# Designing a nanobody against a YcgL domain protein

The target is GP5015_1015, a YcgL domain-containing protein from an unclassified gammaproteobacterium. The sequence used here may represent one domain of it.

Target sequence: MQCFVYKSSKKQDMYIYLVEKDQFDCIPEVLREKFGTPIFALEFEFTEGRTLAKEDPATVRQNLETQGFHLQMPDDLDVAGPIDSKYH

The binder is a 124-residue nanobody with three binding loops, CDR1, CDR2 and CDR3. Residues are numbered sequentially along each chain, not by an antibody scheme.

Starting nanobody: QVQLQESGGGLVQAGGSLRLSCAASGRTFSLKVMGWFRQAPGKEREFVAAIYLGLDVTYDADSVKGRFAISRDNAKNTVYLQMNSLKPEDTAVYYCAASLNYTPGYLSGLYDYWGQGTQVTVSS

In silico complex, binder last:
């Protein structure tokens, strides 16, 4: 499948993946507001066996297929990370 | 594997308030979204409210906006639904749900884990 990646204008290291370029309507408004103006970063073909730098490819593919988007947050699952990155 | 347990339901007079709790246990550090749904007899399951844990952002259904509020406990894997100004129409079984993904909170089919439900009955 074709994949389109956008960078957040408001939060560092926050990205959105789409299956259709510039089609943000599938994303809840409250998430779009947090993301800010999307900045197009890259386009790629998401083939079987494709690896991603920070995300599990199977999870990203599933989200794209089921909801039309995938939201990538800064790494907040790292146990050794800053306390402010933990869930509140 | 995550288990969800609702509590706080019961019988209340119209205009009253209740606070529902949903305690999550197991591998809870992976949860991204938690939400509340309700189902009245003979009706489809209806979205009530959701919270995006990593963003600390909430989303409420229009039917409960201004009356219900979802929140979380920082120290525990527990979310709450504060229900104020209750109406007989709010009578339903309330279910807690959780997702491992940042999913649209109103789409019940995208939640990975569900509680058993707690009954809320609002008498006139």
């Amino acid at each position: 499948m074709q994949c389109f990646v956008y960078k957040s204008s408001k939060k560092q290291d926050m990205y959105i993946y789409l299956v259709e370029k510039d089609q943000f309507d599938c994303i809840p408004e409250v998430l779009r507001e947090k993301f800010g103006t999307p900045i197009f970063a890259l386009e790629f073909e998401f083939t079987e066996g494709r690896t991603l730098a920070k995300e599990d490819p199977a999870t990203v593919r599933q989200n794209l297929e089921t909801q039309g988007f995938h939201l990538q947050m800064p790494d907040d699952l790292d146990v050794a990370g800053p306390i402010d990155s933990k869930y509140h | 594997q995550v288990q969800l347990q609702e509590s706080g339901g019961g019988l209340v007079q119209a205009g009253g308030s209740l606070r529902l709790s949903c305690a999550a246990s197991g591998r809870t550090f992976s949860l991204k979204v938690m939400g509340w749904f309700r189902q009245a007899p003979g009706k489809e399951r209806e979205f009530v409210a959701a919270i995006y844990l990593g963003l600390d952002v909430t989303y409420d259904a229009d039917s409960v906006k201004g009356r219900f509020a979802i929140s979380r406990d920082n120290a525990k894997n527990t979310v709450y639904l504060q229900m104020n100004s209750l109406k007989p129409e709010d009578t339903a079984v309330y279910y807690c749900a959780a997702s491992l993904n940042y999913t649209p909170g109103y789409l019940s089919g995208l939640y990975d884990y569900w509680g058993q439900g707690t009954q809320v009955t609002v008498s006139s």

The site on the target includes Val30, Leu31, Lys34, Asn63, Thr66 and Gln67 in helices, Met14, Phe69 and Leu71 in strands, and Pro28 and Met73 in loops. Initially, the binder's CDR2 lies against Val30, Leu31, Lys34 and Met73, while CDR3 meets Pro28, Asn63, Gln67, Phe69, Leu71 and Met73.

All structures and outcomes here are computed predictions of the interface, not measurements. Each round makes substitutions in the working design, the best nanobody so far, and is compared with it.

## Beside the target's Val30 and Pro28

Problem: What does Tyr59Gln do in the binder's CDR2?

Solution: It is predicted to strengthen binding, and joins the working design. Glutamine rests against the target's Val30, as tyrosine did, but the pose shifts and the binder's Leu55 gains contact with the target's Met14. A slimmer side chain may let the loop settle more comfortably.

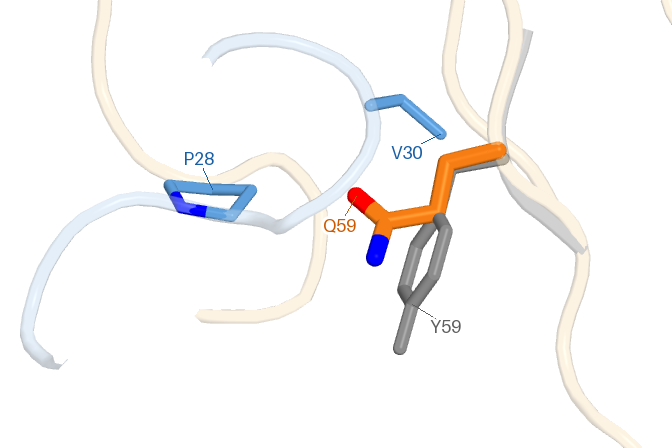
Tyr59Gln near the target's Pro28 and Val30, with the old side chain gray, the new one orange and target residues blue. Here and below, any dashes link polar atoms that lie close in one sampled model; some don't hold up in repeat predictions, and the text doesn't count them.

Problem: How does the design respond to Pro104Ile in CDR3?

Solution: Predicted binding weakens, so proline stays. Isoleucine covers the same target residues, Pro28, Gln67 and Phe69, and adds a backbone hydrogen bond to Gln67. However, the binder's Thr103 loses its hydrogen bond to Gln67, and its Tyr106 leaves Pro28. Removing proline's ring may rearrange the loop.

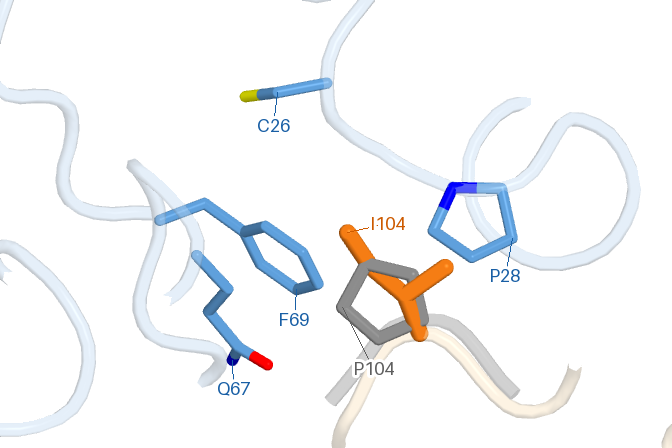
Pro104Ile beside the target's Cys26, Pro28, Gln67 and Phe69.

## CDR2 and the neighbouring loops

Problem: What follows from Val57Asp in CDR2?

Solution: The substitution is predicted to weaken binding greatly and is dropped. Valine lay against the target's Lys34, whereas the variant finds no reliable pose. Aspartate could in principle pair with lysine, but valine probably uses that residue's hydrocarbon stem, where a charge would be costly to bury.

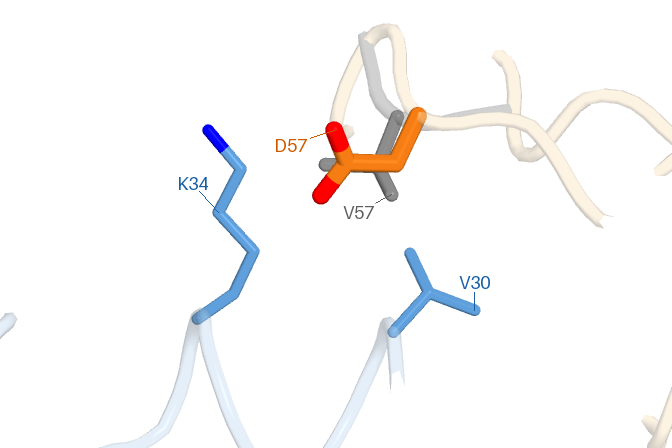
Val57Asp with the target's Val30 and Lys34.

Problem: What happens with Leu31Ile + Val33Glu + Gln59Tyr + Ser99Ala, spread over all three binder loops?

Solution: Binding is expected to be much weaker, and the set is discarded. No placement on the target is convincing. Of the original residues, only Gln59 had a steady contact, with the target's Val30. The others may support the loops, but their effects cannot be separated.

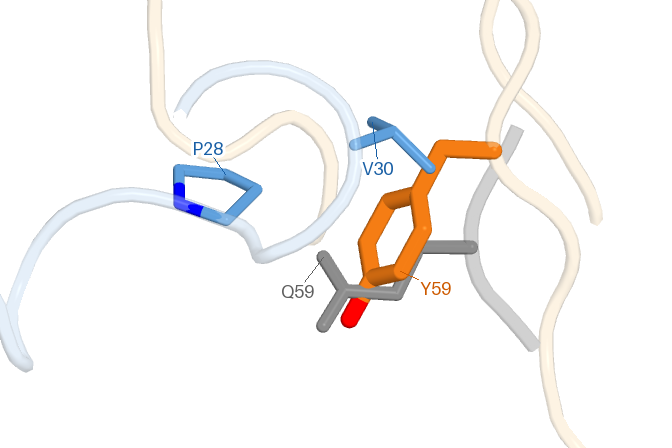
Gln59Tyr, one of this round's substitutions, near the target's Pro28 and Val30.

Problem: What is the effect of Leu55Thr in CDR2?

Solution: A large loss of binding is predicted, so leucine remains. It was nestled among the target's Met14, Lys34 and Met73, and with threonine the complex cannot be modelled with confidence. The shorter, more polar side chain probably cannot fill that largely greasy space.

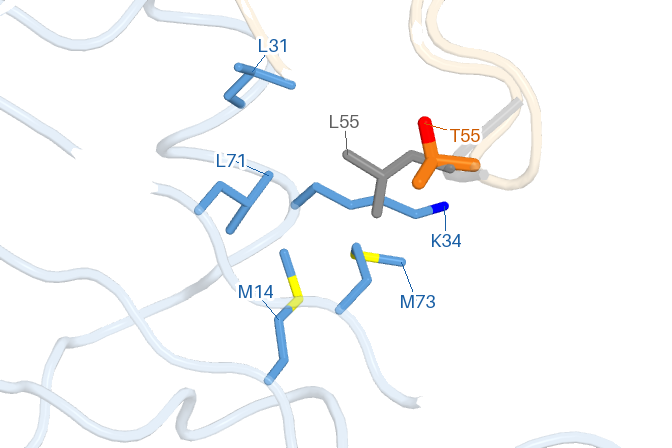
Leu55Thr laid onto the earlier design's pose, with the target's Met14, Leu31, Lys34, Leu71 and Met73.

Problem: How does Leu55Glu + Val57Glu + Gln59Ile + Tyr102Trp fare across CDR2 and CDR3?

Solution: It is predicted to weaken binding severely and goes no further. The pose becomes uncertain. Two acids replace hydrophobic contacts, and isoleucine replaces the glutamine beside the target's Val30. Tryptophan enlarges Tyr102, which lay on the target's Leu71 and Met73 and made a backbone hydrogen bond to Gln67. Any of these could contribute.

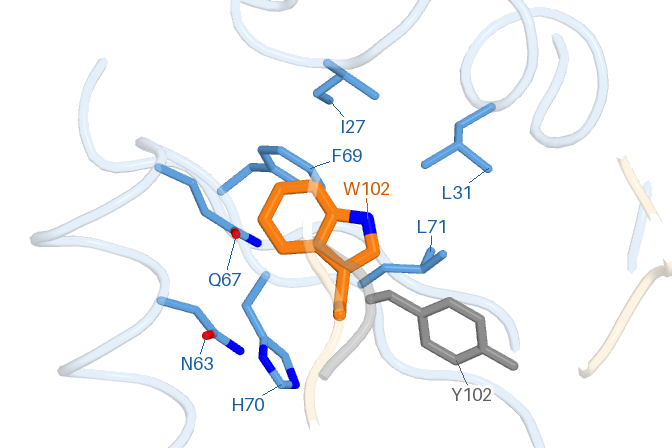
Tyr102Trp laid onto the earlier design's pose, with the target's Ile27, Leu31, Asn63, Gln67, Phe69, His70 and Leu71.

Problem: What comes of Val33Ile + Thr103Asn + Tyr106Arg + Leu110Ser in CDR1 and CDR3?

Solution: Modelled binding weakens sharply, and the working design stands. The variant has no dependable pose. Previously, Thr103 hydrogen-bonded to the target's Gln67, Tyr106 leaned on Pro28 and Leu110 grazed Thr66 and Gln67, while the binder's Val33 had no steady contact. Changing so much of CDR3 may disturb its shape.

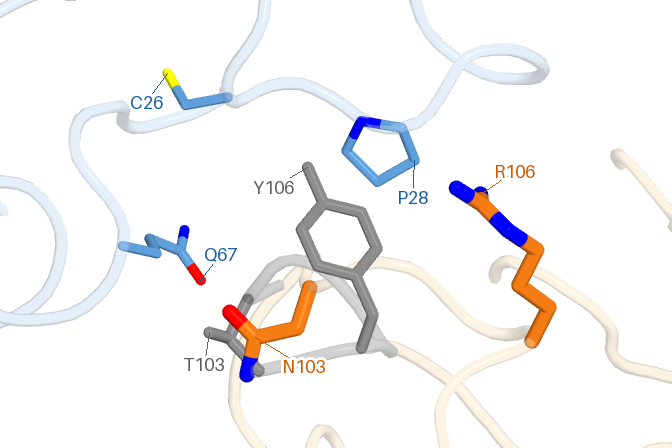
Thr103Asn + Tyr106Arg near the target's Cys26, Pro28 and Gln67.

Problem: What does Gln59Trp do in CDR2?

Solution: It is predicted to weaken binding by a wide margin, so glutamine is kept. Where glutamine touched the target's Val30, tryptophan leaves no trustworthy complex to inspect. Together with glutamine's advantage over tyrosine, this suggests that large rings fit poorly here.

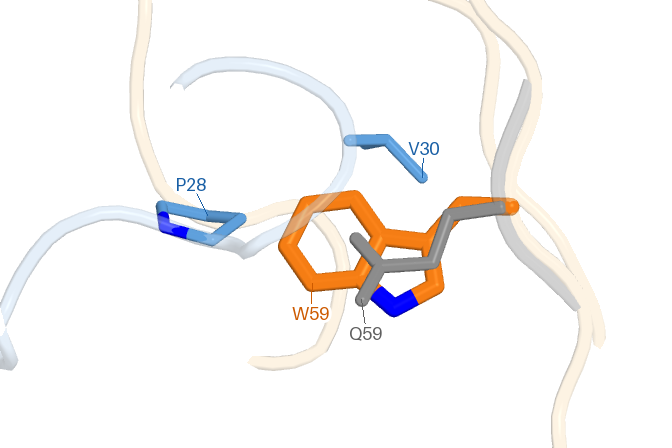
Gln59Trp laid onto the earlier design's pose, beside the target's Pro28 and Val30.

Problem: What is the result of Phe29Gly + Val33Ile + Val57Thr + Gln59Tyr in CDR1 and CDR2?

Solution: Weaker binding is predicted, and none is retained. Thr57 keeps valine's contact with the target's Lys34 and adds Val30, which Tyr59 also touches. The CDR1 positions still make no steady contact. The pose moves and the binder's Tyr106 loses the target's Pro28. Restoring the less favourable Tyr59 may explain part of the decline.

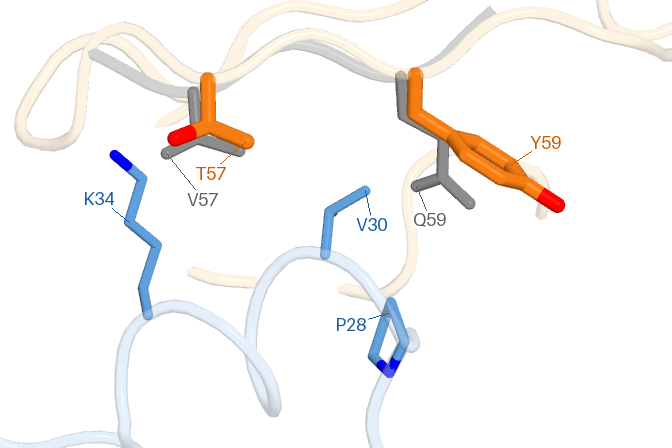
Val57Thr + Gln59Tyr with the target's Pro28, Val30 and Lys34.

Problem: How does Val33Met + Gln59Tyr + Ser99Gly + Tyr111Leu play out across the three loops?

Solution: The set is predicted to weaken binding greatly and is rejected. Only position 59 steadily touches the target, at Val30, before or after. Yet the pose shifts, costing the binder's Thr103 its hydrogen bond to Gln67 and Tyr106 its contact with Pro28. Residues away from the interface may help position those within it.

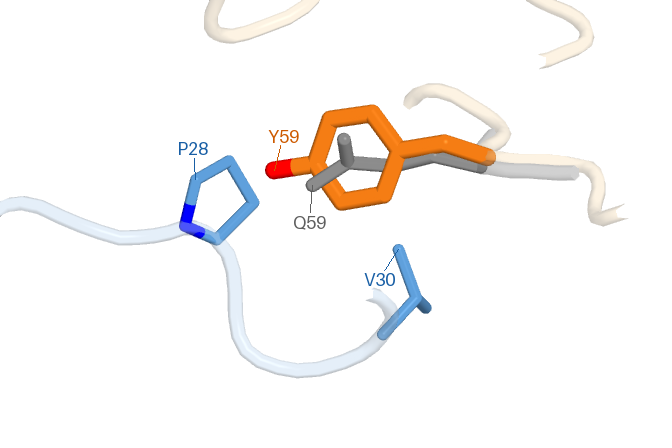
Gln59Tyr from this combination, beside the target's Pro28 and Val30.

## CDR3 and the flanking CDR2 contacts

Problem: What happens with Gly54Trp in CDR2 together with Pro104Ile + Gly105Pro + Leu107Arg in CDR3?

Solution: The combination is predicted to strengthen binding, and all four enter the working design. Ile104 keeps proline's contacts with the target's Pro28, Gln67 and Phe69. Two positions that lacked steady contacts acquire them: Pro105 rests on Pro28, and Arg107 hydrogen-bonds to the backbone of the target's Thr66. Gly54 had brushed Met73, but Trp54 has no steady partner.

The binder's Thr103 hydrogen bond and Tyr106 contact are lost, just as with Pro104Ile alone. The new contacts may compensate, and the neighbouring proline may stiffen the loop again, though no single substitution can be credited.

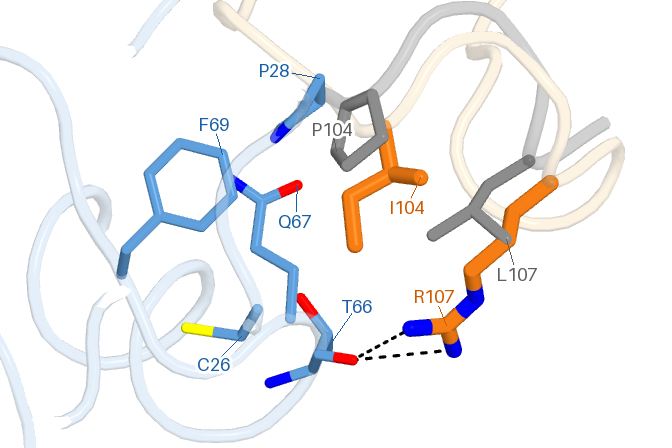
Pro104Ile + Leu107Arg with the target's Cys26, Pro28, Thr66, Gln67 and Phe69.

Problem: What is the effect of Tyr52Phe in CDR2?

Solution: Predicted binding is weaker, so tyrosine stays. Phenylalanine retains the contact with the target's Leu31 and adds Val30. The contacts do not explain why removing the hydroxyl is unfavourable.

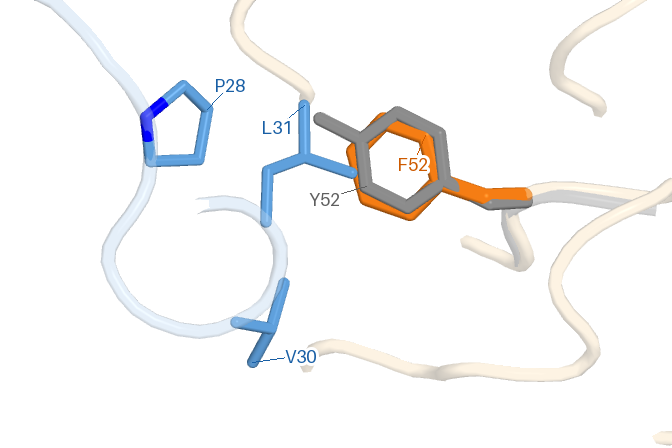
Tyr52Phe beside the target's Pro28, Val30 and Leu31.

Problem: How does Ile104Asn fare in CDR3?

Solution: It is predicted to weaken binding drastically and is set aside. Asparagine keeps the target's Pro28 but loses packing against Gln67 and Phe69. It makes a backbone hydrogen bond to Gln67, and the binder's Thr103 bonds to Gln67 again, while Asn101 loses a hydrogen bond to the target's Asn63. The polar gains apparently cannot replace the nonpolar cover that isoleucine and proline both provide.

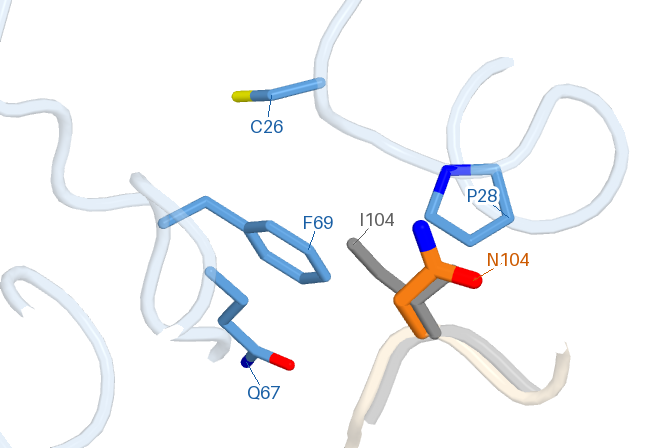
Ile104Asn with the target's Cys26, Pro28, Gln67 and Phe69.

Problem: What follows from Leu55Val + Tyr102Trp + Arg107Ser + Leu110Tyr in CDR2 and CDR3?

Solution: Much weaker binding is expected, and the working design is unchanged. No credible pose emerges. The set shortens Leu55, which touched the target's Met73, enlarges Tyr102 over Leu71 and Met73, and removes the arginine bonded to Thr66. It also enlarges Leu110, on the fringe by Thr66 and Gln67. The individual costs are unknown.

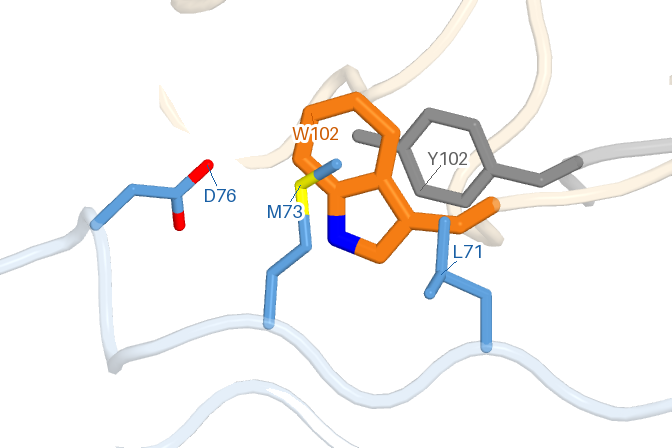
Tyr102Trp near the target's Leu71, Met73 and Asp76.

Problem: What does Thr103Ile do in CDR3?

Solution: Binding is predicted to strengthen, and isoleucine is adopted. Threonine by now only skimmed the target's Pro28, Gln67 and Phe69. Isoleucine skims just Gln67, and the binder's Asn101 loses its hydrogen bond to the target's Asn63. These contacts do not account for the gain, although threonine's hydroxyl had already lost its bond to Gln67 and may have been expendable.

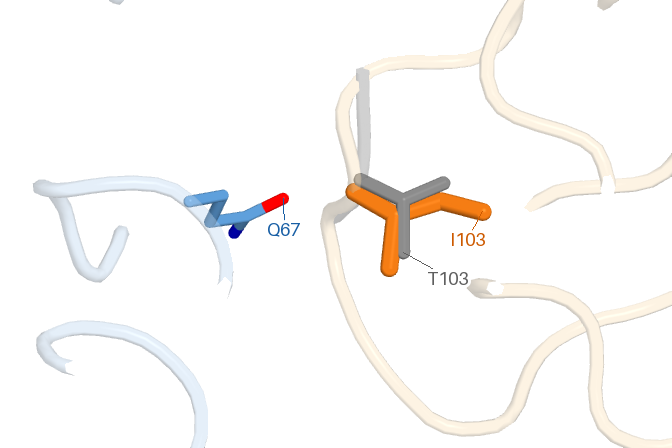
Thr103Ile beside the target's Gln67.

Problem: How does the design respond to Val57Lys in CDR2?

Solution: The substitution is predicted to weaken binding, so valine remains. Lysine keeps contact with the target's Val30 but loses Lys34, while the binder's Tyr52 picks up Val30. Like charges may repel, but aspartate also fared badly, which suggests a preference for a compact, uncharged residue.

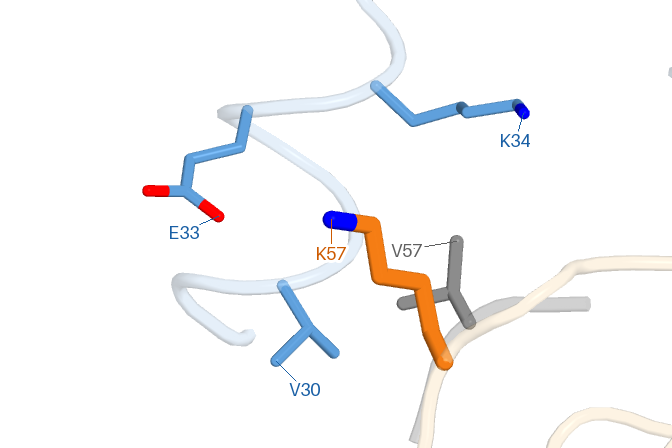
Val57Lys with the target's Val30, Glu33 and Lys34.

## The resulting interface

The best design carries Gly54Trp + Tyr59Gln + Thr103Ile + Pro104Ile + Gly105Pro + Leu107Arg. It is predicted to bind far more strongly than the starting nanobody, and its interface is modelled with confidence.

Final nanobody: QVQLQESGGGLVQAGGSLRLSCAASGRTFSLKVMGWFRQAPGKEREFVAAIYLWLDVTQDADSVKGRFAISRDNAKNTVYLQMNSLKPEDTAVYYCAASLNYIIPYRSGLYDYWGQGTQVTVSS

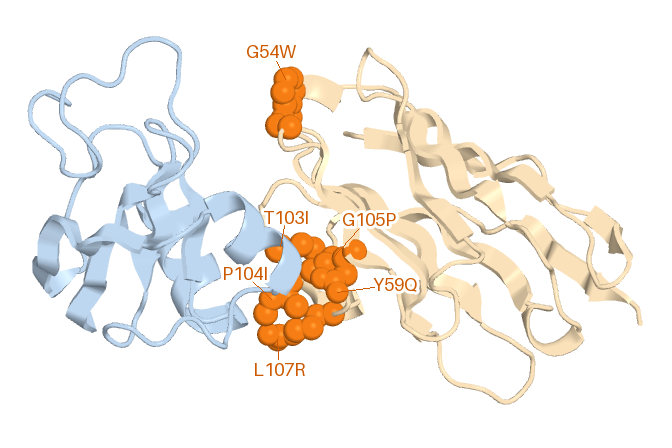
The whole final complex, with the target pale blue, the binder pale orange and side chains that differ from the start shown as orange spheres.

In CDR2, the predictions favor Tyr52 on the target's Leu31, a full-length hydrophobic Leu55 on Met73, a compact Val57 against Val30 and Lys34, and a slim Gln59 beside Val30.

In CDR3, they favor a nonpolar residue at 104 covering the target's Pro28, Gln67 and Phe69. Isoleucine is preferred there only as part of the set that includes Pro105 on Pro28 and Arg107 reaching the Thr66 backbone, and in that setting isoleucine also suits position 103. Tyr102 lies on the target's Leu71 and Met73, and positions 102 and 104 both make backbone hydrogen bonds to Gln67. Asn101 rests against the target's Asn63, though it was never varied.

The predictions argue against either charge at binder position 57, large rings at 59, a short polar residue at 55 or 104, and removing Tyr52's hydroxyl. Tryptophan at 102 appears only in unfavourable combinations, so that caution is less certain. Overall, the modelled site favors well-fitted nonpolar packing, and an extra hydrogen bond is no guarantee of stronger predicted binding.